A nanobody against a YqcC-like domain-containing protein

The target is a YqcC-like domain-containing protein from Orbaceae. Its site combines helices and loops, with aromatic and aliphatic side chains lying among acidic ones.

Target sequence: MNNFNQQFSQLLNDIEQEMQRIGLWQVVPPKPDAFLSEQPFAIDTMHSYQWLQWIFLPRMRAIIDANGDIPRNFSLHPYFEECLKEDMQVIIFLQLIKKLDELVKA

Starting nanobody: EVQVVESGGGLVQPGGSLRLSCAASGFGSRFRHVLIGWYRQAPGNQHERVAIIDQIGITKYPDSVKGRFTISRDNAKNTGYLQMNSLKSEDTAVYYCATFLVDGSWTLDRYWGQGTQVTVSS

Structure prediction before any mutation:
Amino acid sequence: MNNFNQQFSQLLNDIEQEMQRIGLWQVVPPKPDAFLSEQPFAIDTMHSYQWLQWIFLPRMRAIIDANGDIPRNFSLHPYFEECLKEDMQVIIFLQLIKKLDELVKA
Amino acid sequence: EVQVVESGGGLVQPGGSLRLSCAASGFGSRFRHVLIGWYRQAPGNQHERVAIIDQIGITKYPDSVKGRFTISRDNAKNTGYLQMNSLKSEDTAVYYCATFLVDGSWTLDRYWGQGTQVTVSS
């Protein structure tokens, strides 16, 4: 695993831990139909933090496990910031999302 | 090219009503997938989001306008609306419409209008 994949994987772990700390990490998945969304971020069927937990994180971890190429053209922070901007508990979470964006642009 | 244009501002007495329109072009059929927000800024104050509506119709409002302002959308006309009732002098500001388009590459694009003045004065 190269240095980028190691840093990326660590940020995913940090994001998961922060989501657990602030109560965004769910034990029960969304209904199966929610995973059939064809929209970016599953914006029609999931909250932003559900898409992150149930689609983005598993997909990125699967790419890393297969020694594949992580997409480098995303920018998650604007979407999450707009969805969650009035929640004081998410400051650290949003900072971690921003770090992930900065890593893929580096 | 995406363009966003606000209209419907003006001068109104306290207790009056105004309806702002946010006309969008350049989205085509994707307009039904955008989020629409209304923001305001008065002289000497910070920007404040006063309403947001998502693609399935869920809305959020700050306490300062809750119960008085209503955001809505008409996807067939590529237009968002802000109905402002029971207006107060404190509502005097330039009102901006913003549209937010999500992308298959997991980005969010923001498109702002130039603003429309709302003045509440006796």
């Amino acid at each position: 695993m190269n240095n980028f994949n190691q840093q990326f994987s660590q940020l995913l772990n940090d994001i998961e831990q922060e989501m657990q700390r602030i109560g965004l990490w769910q034990v029960v998945p969304p209904k199966p139909d929610a995973f059939l969304s064809e929209q970016p971020f599953a914006i029609d069927t999931m909250h932003s933090y559900q898409w992150l937990q149930w689609i983005f994180l598993p997909r990125m971890r699967a790419i890393i496990d297969a020694n594949g190429d992580i997409p480098r053209n995303f920018s998650l922070h604007p979407y999450f910031e707009e969805c969650l901007k009035e929640d004081m508990q998410v400051i650290i979470f949003l900072q971690l999302i921003k770090k992930l964006d900065e890593l893929v642009k580096a | 090219e995406v363009q966003v244009v606000e209209s419907g501002g003006g001068l109104v007495q306290p207790g009056g009503s105004l309806r702002l329109s946010c006309a969008a072009s350049g989205f085509g059929s994707r307009f039904r997938h955008v989020l629409i927000g209304w923001y305001r800024q008065a002289p000497g104050n910070q920007h404040e989001r006063v309403a947001i509506i998502d693609q399935i119709g869920i809305t959020k409002y700050p306490d300062s306008v809750k119960g008085r302002f209503t955001i809505s959308r008409d996807n067939a006309k590529n237009t968002g609306y802000l109905q402002m009732n029971s207006l107060k002098s404190e509502d005097t500001a330039v009102y901006y419409c913003a549209t937010f388009l999500v992308d298959g590459s997991w980005t969010l694009d923001r498109y702002w209008g130039q603003g429309t003045q709302v003045t509440v004065s006796s």

Numbering runs sequentially along each chain and follows no antibody scheme. All structures and outcomes here come from computation, and none is measured.

At the outset, the binder's CDR3 lies against target residues that include F41, W51, F74 and Y79. CDR1 and CDR2 meet target I43, while the binder's framework residues Y39 and R49 make polar contacts with target E82.

The first trial is D103T, in CDR3, and in simulations of the complex this variant is predicted to bind far more favorably than the starting design. Aspartate and threonine both merely graze target P40, so the contacts do not explain the gain. Removing a negative charge near an acidic site may contribute. The variant becomes the current lead.

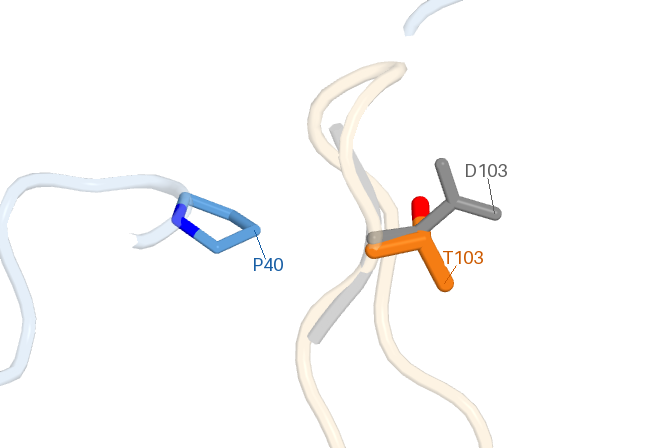
D103T beside target P40, with the old side chain gray, the new one orange and the target's residues blue. Dashes in these pictures mark polar contacts in a single prediction; some don't hold up in repeat predictions, and the text doesn't count them.

Relative to the current lead, G104Q is predicted to bind better. The CDR3 glycine hardly reaches target P40, whereas glutamine rests against it and hydrogen-bonds to the backbone of target E38. Binder H33 also gains contact with target I43. A side chain here plausibly covers surface that glycine leaves bare, and the replacement is kept.

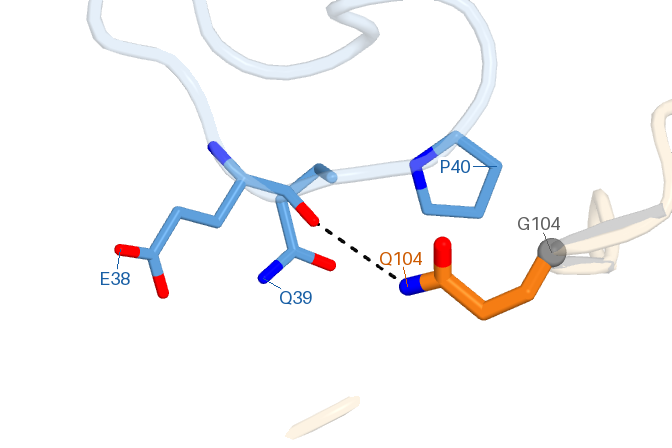
G104Q with target E38, Q39 and P40.

It would seem that L108I, in CDR3, leaves predicted affinity much lower. Both isomers lie against target P78 and Y79, so no lost partner accounts for the drop. Isoleucine branches nearer the backbone, which may suit these two rings, or the loop's own conformation, less well. Leucine stays.

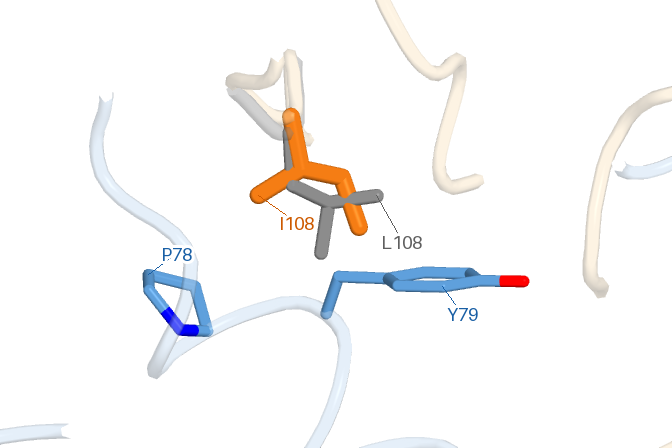
L108I with target P78 and Y79.

In the modelled complex, I56F is an affinity-enhancing replacement. Isoleucine at this CDR2 position only brushes target H47, but phenylalanine extends along target D44, T45, M46 and H47. The broad ring appears to cover a stretch of loop beyond the smaller side chain's reach. F56 joins the current lead.

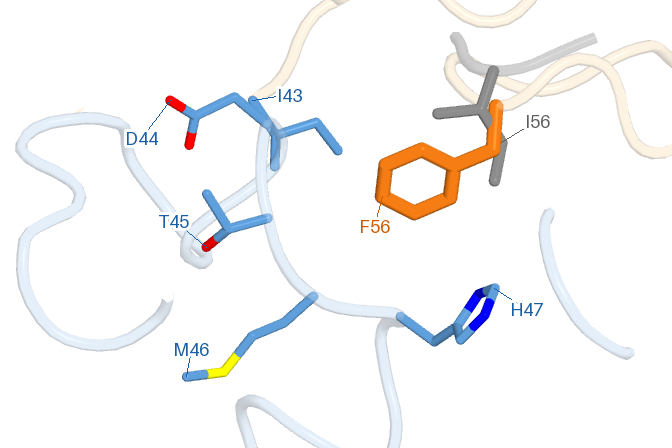
I56F with the target loop from I43 to H47.

In simulations, the T107R variant is predicted to bind about as favorably as the current lead. This CDR3 threonine sits against target F74. Arginine instead meets target S75 and hydrogen-bonds to both the backbone and side chain of target N73. The new bonds may only repay the lost contact and the cost of ordering a flexible side chain. T107 is retained.

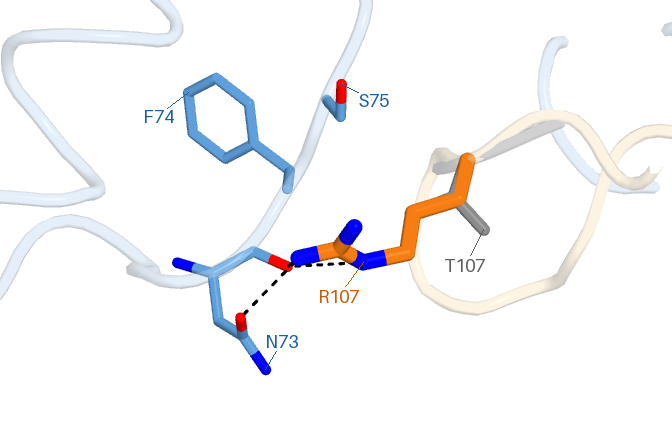
T107R with target N73, F74 and S75.

Compared with the current lead, F100H is expected to bind about the same. Either ring at this CDR3 position rests on target E82, and histidine adds no hydrogen bond to the carboxylate. The position seems to accept a polar ring as readily as a nonpolar one, and phenylalanine stays.

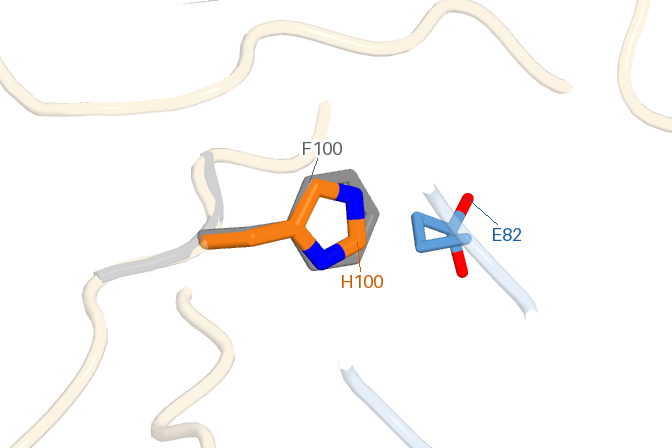
F100H with target E82.

V102F, in CDR3, appears to leave computed affinity lower. Valine nestles among target P40, F41, I43 and Y79, and phenylalanine meets the same residues. This hydrophobic recess is probably filled already, so extra bulk may crowd it without reaching anything new. The replacement is dropped.

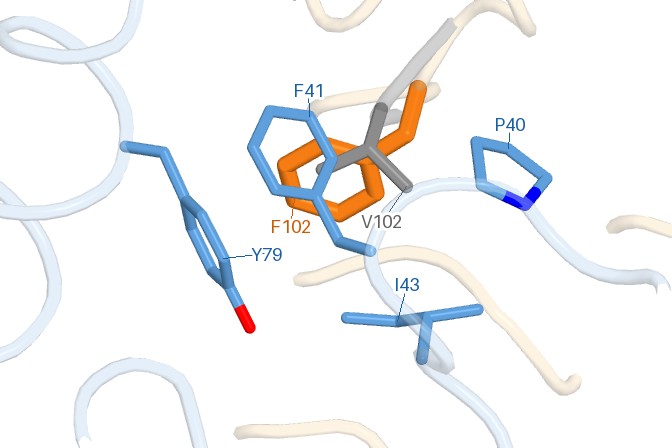
V102F with target P40, F41, I43 and Y79.

Q55L, in CDR2, is predicted to be an affinity-reducing replacement. Glutamine both leans on target I43 and hydrogen-bonds to its backbone. Leucine touches target I43 and D44 but cannot make that bond, and binder H33 loses its own contact with I43. Nonpolar contact seems a poor substitute for satisfying the backbone, and Q55 remains.

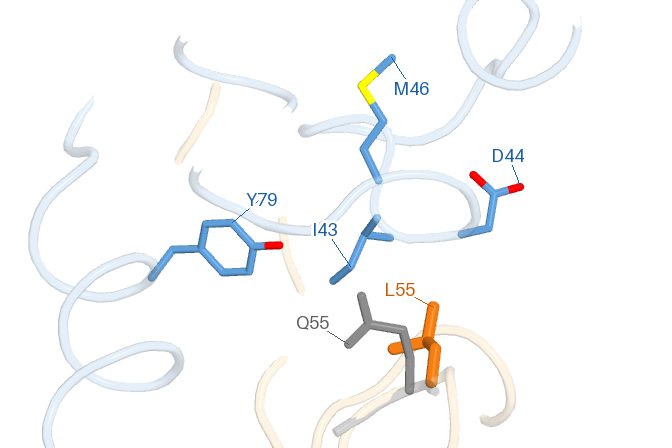
Q55L with target I43, D44, M46 and Y79.

In the modelled complex, the Q104M variant binds about as well as the current lead. Both side chains lie on target P40, and the glutamine's earlier bond to target E38 is absent from the current lead's model. This suggests that the advantage over glycine comes from covering the proline more than from the amide. Q104 is carried forward.

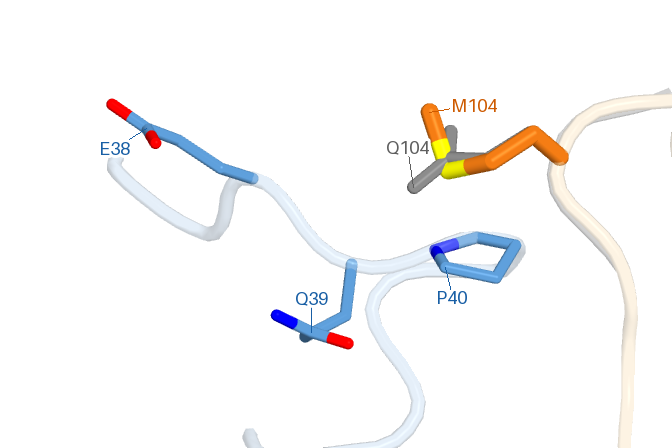
Q104M with target E38, Q39 and P40.

Relative to the current lead, L108D is predicted to bind worse. Aspartate scarcely reaches target P78 and Y79, which leucine covers, and a new contact between binder L35 and target Y79 does not make up the difference. Taken with the isoleucine trial, this suggests that both nonpolar character and leucine's particular shape matter. L108 is kept.

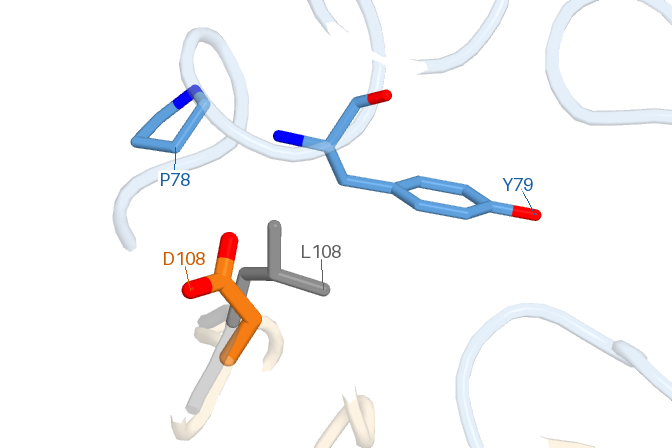
L108D with target P78 and Y79.

It would seem that K60R, in CDR2, leaves predicted affinity about where it was. Lysine and arginine each donate a hydrogen bond to the backbone of target C83. With charge and partner preserved, the two look interchangeable, and the current lead keeps lysine.

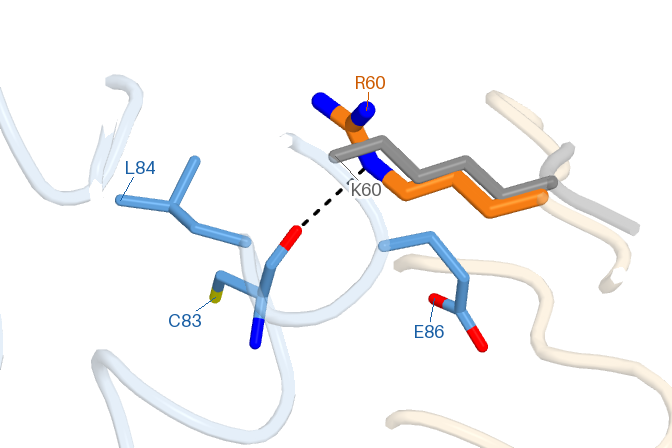
K60R with target C83, L84 and E86.

In the modelled complex, T107L is an essentially affinity-neutral replacement. Leucine keeps threonine's contact with target F74 and adds target S75, while binder W106 gains target P71. Since threonine, arginine and leucine fare alike, this side chain probably contributes little that is specific. Threonine again stays.

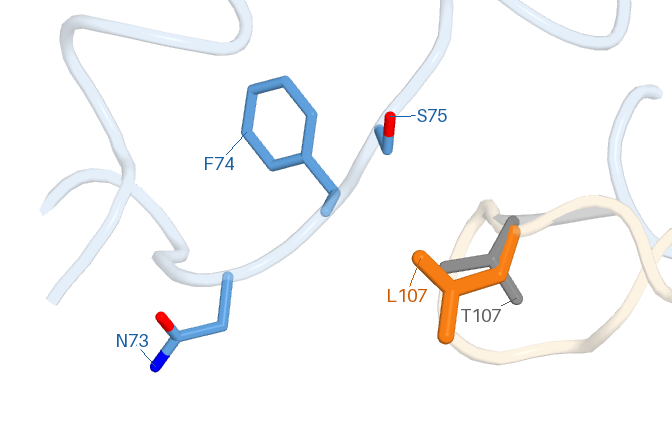
T107L with target N73, F74 and S75.

In simulations, the W106F variant is predicted to bind less favorably than the current lead. This CDR3 tryptophan lies among target F41, W51, F56, M60 and F74. Phenylalanine keeps F41 and W51 and picks up target P40, but loses the others, while binder T107 shifts from target F74 to S75. The main-chain hydrogen bond from position 106 to target S75 survives, so the likely cause is an underfilled hydrophobic pocket. Tryptophan is retained.

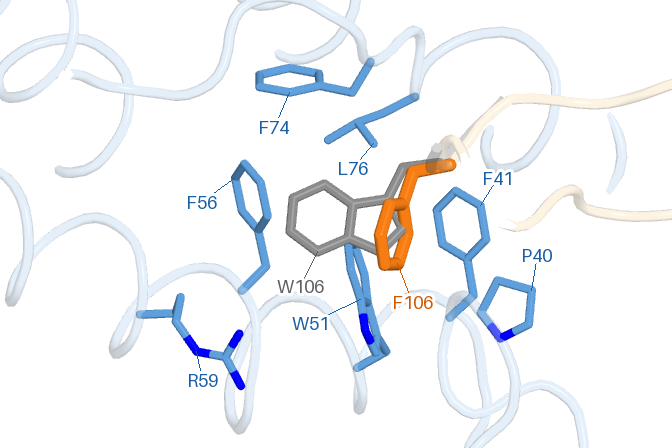
W106F with target P40, F41, W51, F56 and F74.

Against the current lead, W106S is expected to bind worse. Of the tryptophan's pocket partners, serine keeps only target F41, although the main-chain bond to target S75 again persists. New contacts from binder L35 to target Y79 and from binder T107 to target S75 do not compensate. Both replacements point to the value of the large indole ring, which stays.

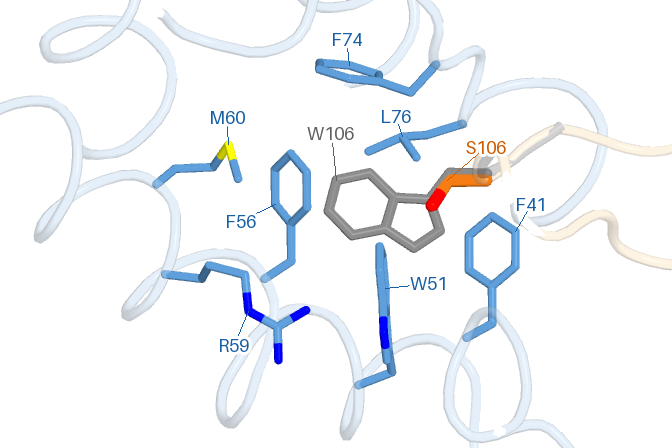
W106S with target F41, W51, F56, M60 and F74.

H33F, in CDR1, seems to leave computed affinity roughly unchanged. In the current lead, histidine rests on target Q39 and I43, and phenylalanine does the same while also reaching target D44. A flat ring of either kind apparently suffices, and the replacement is not adopted.

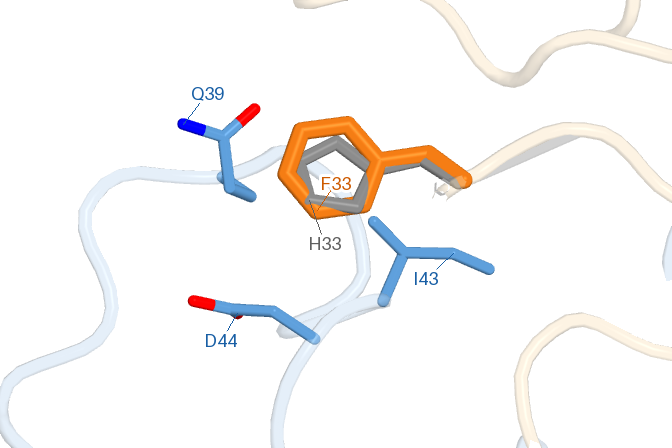
H33F with target Q39, I43 and D44.

S105T, in CDR3, is predicted to be about neutral for affinity. Serine skims target N73 and F74, while threonine settles more closely against N73. One added methyl group beside a polar residue probably buries too little surface to matter. S105 remains.

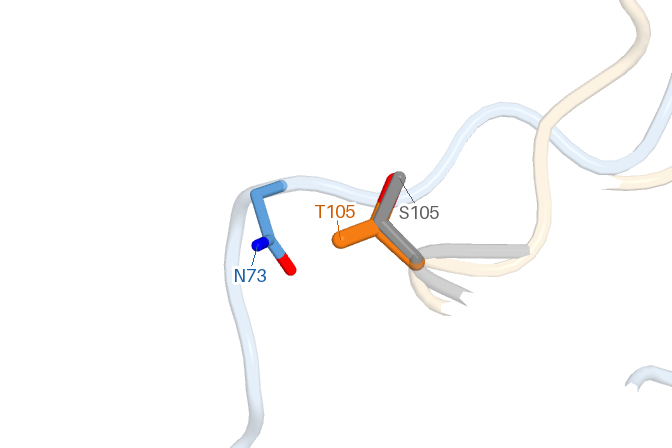
S105T with target N73.

In simulations of the complex, the Y61N variant is predicted to bind about as favorably as the current lead. Neither side chain at this CDR2 position makes more than glancing contact with target E86, which may be why the ring is dispensable. The current lead keeps tyrosine.

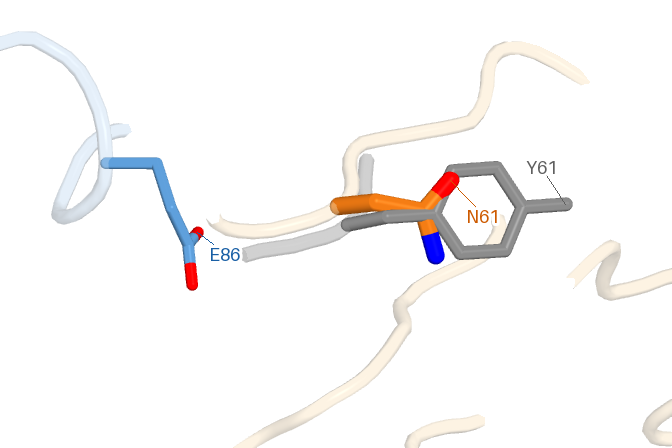
Y61N with target E86.

The best design overall is D103T+G104Q+I56F, which is predicted to bind far better than the start and has a confidently modelled interface.

Final nanobody: EVQVVESGGGLVQPGGSLRLSCAASGFGSRFRHVLIGWYRQAPGNQHERVAIIDQFGITKYPDSVKGRFTISRDNAKNTGYLQMNSLKSEDTAVYYCATFLVTQSWTLDRYWGQGTQVTVSS

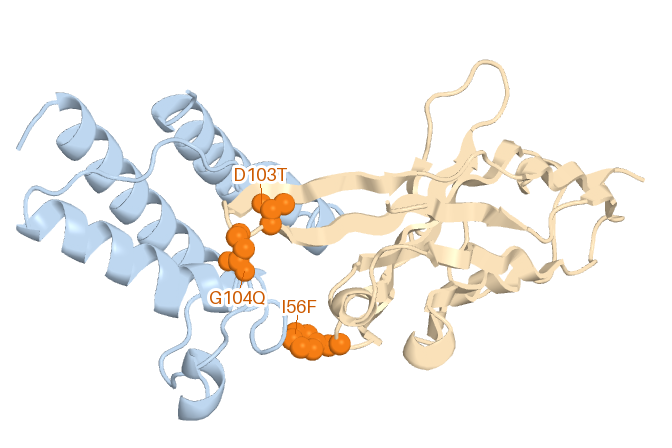
The whole final complex, with the target pale blue, the binder pale orange and the side chains that differ from the start as orange spheres.

The predictions favor a binder whose CDR3 matches the target's hydrophobic surface in both size and shape. That means tryptophan at 106 for the pocket around target F41 and W51, compact valine at 102, and leucine at 108 against target P78 and Y79. They also favor threonine over aspartate at 103, and a side chain such as glutamine or methionine at 104 to cover target P40. In CDR2 they favor phenylalanine at 56 along the target loop from D44 to H47, and glutamine at 55 to bond with the backbone of target I43. Binder Y39 and R49 supply polar contacts around target E82 and E86, although no trial tests them.

Binder positions 33, 60, 61, 100, 105 and 107 tolerate the replacements tried, with no predicted gain even where contacts are added. The changes that the predictions disfavor are shrinking W106, enlarging V102, giving up the hydrogen bond of Q55, and putting aspartate or even the closely related isoleucine in place of L108.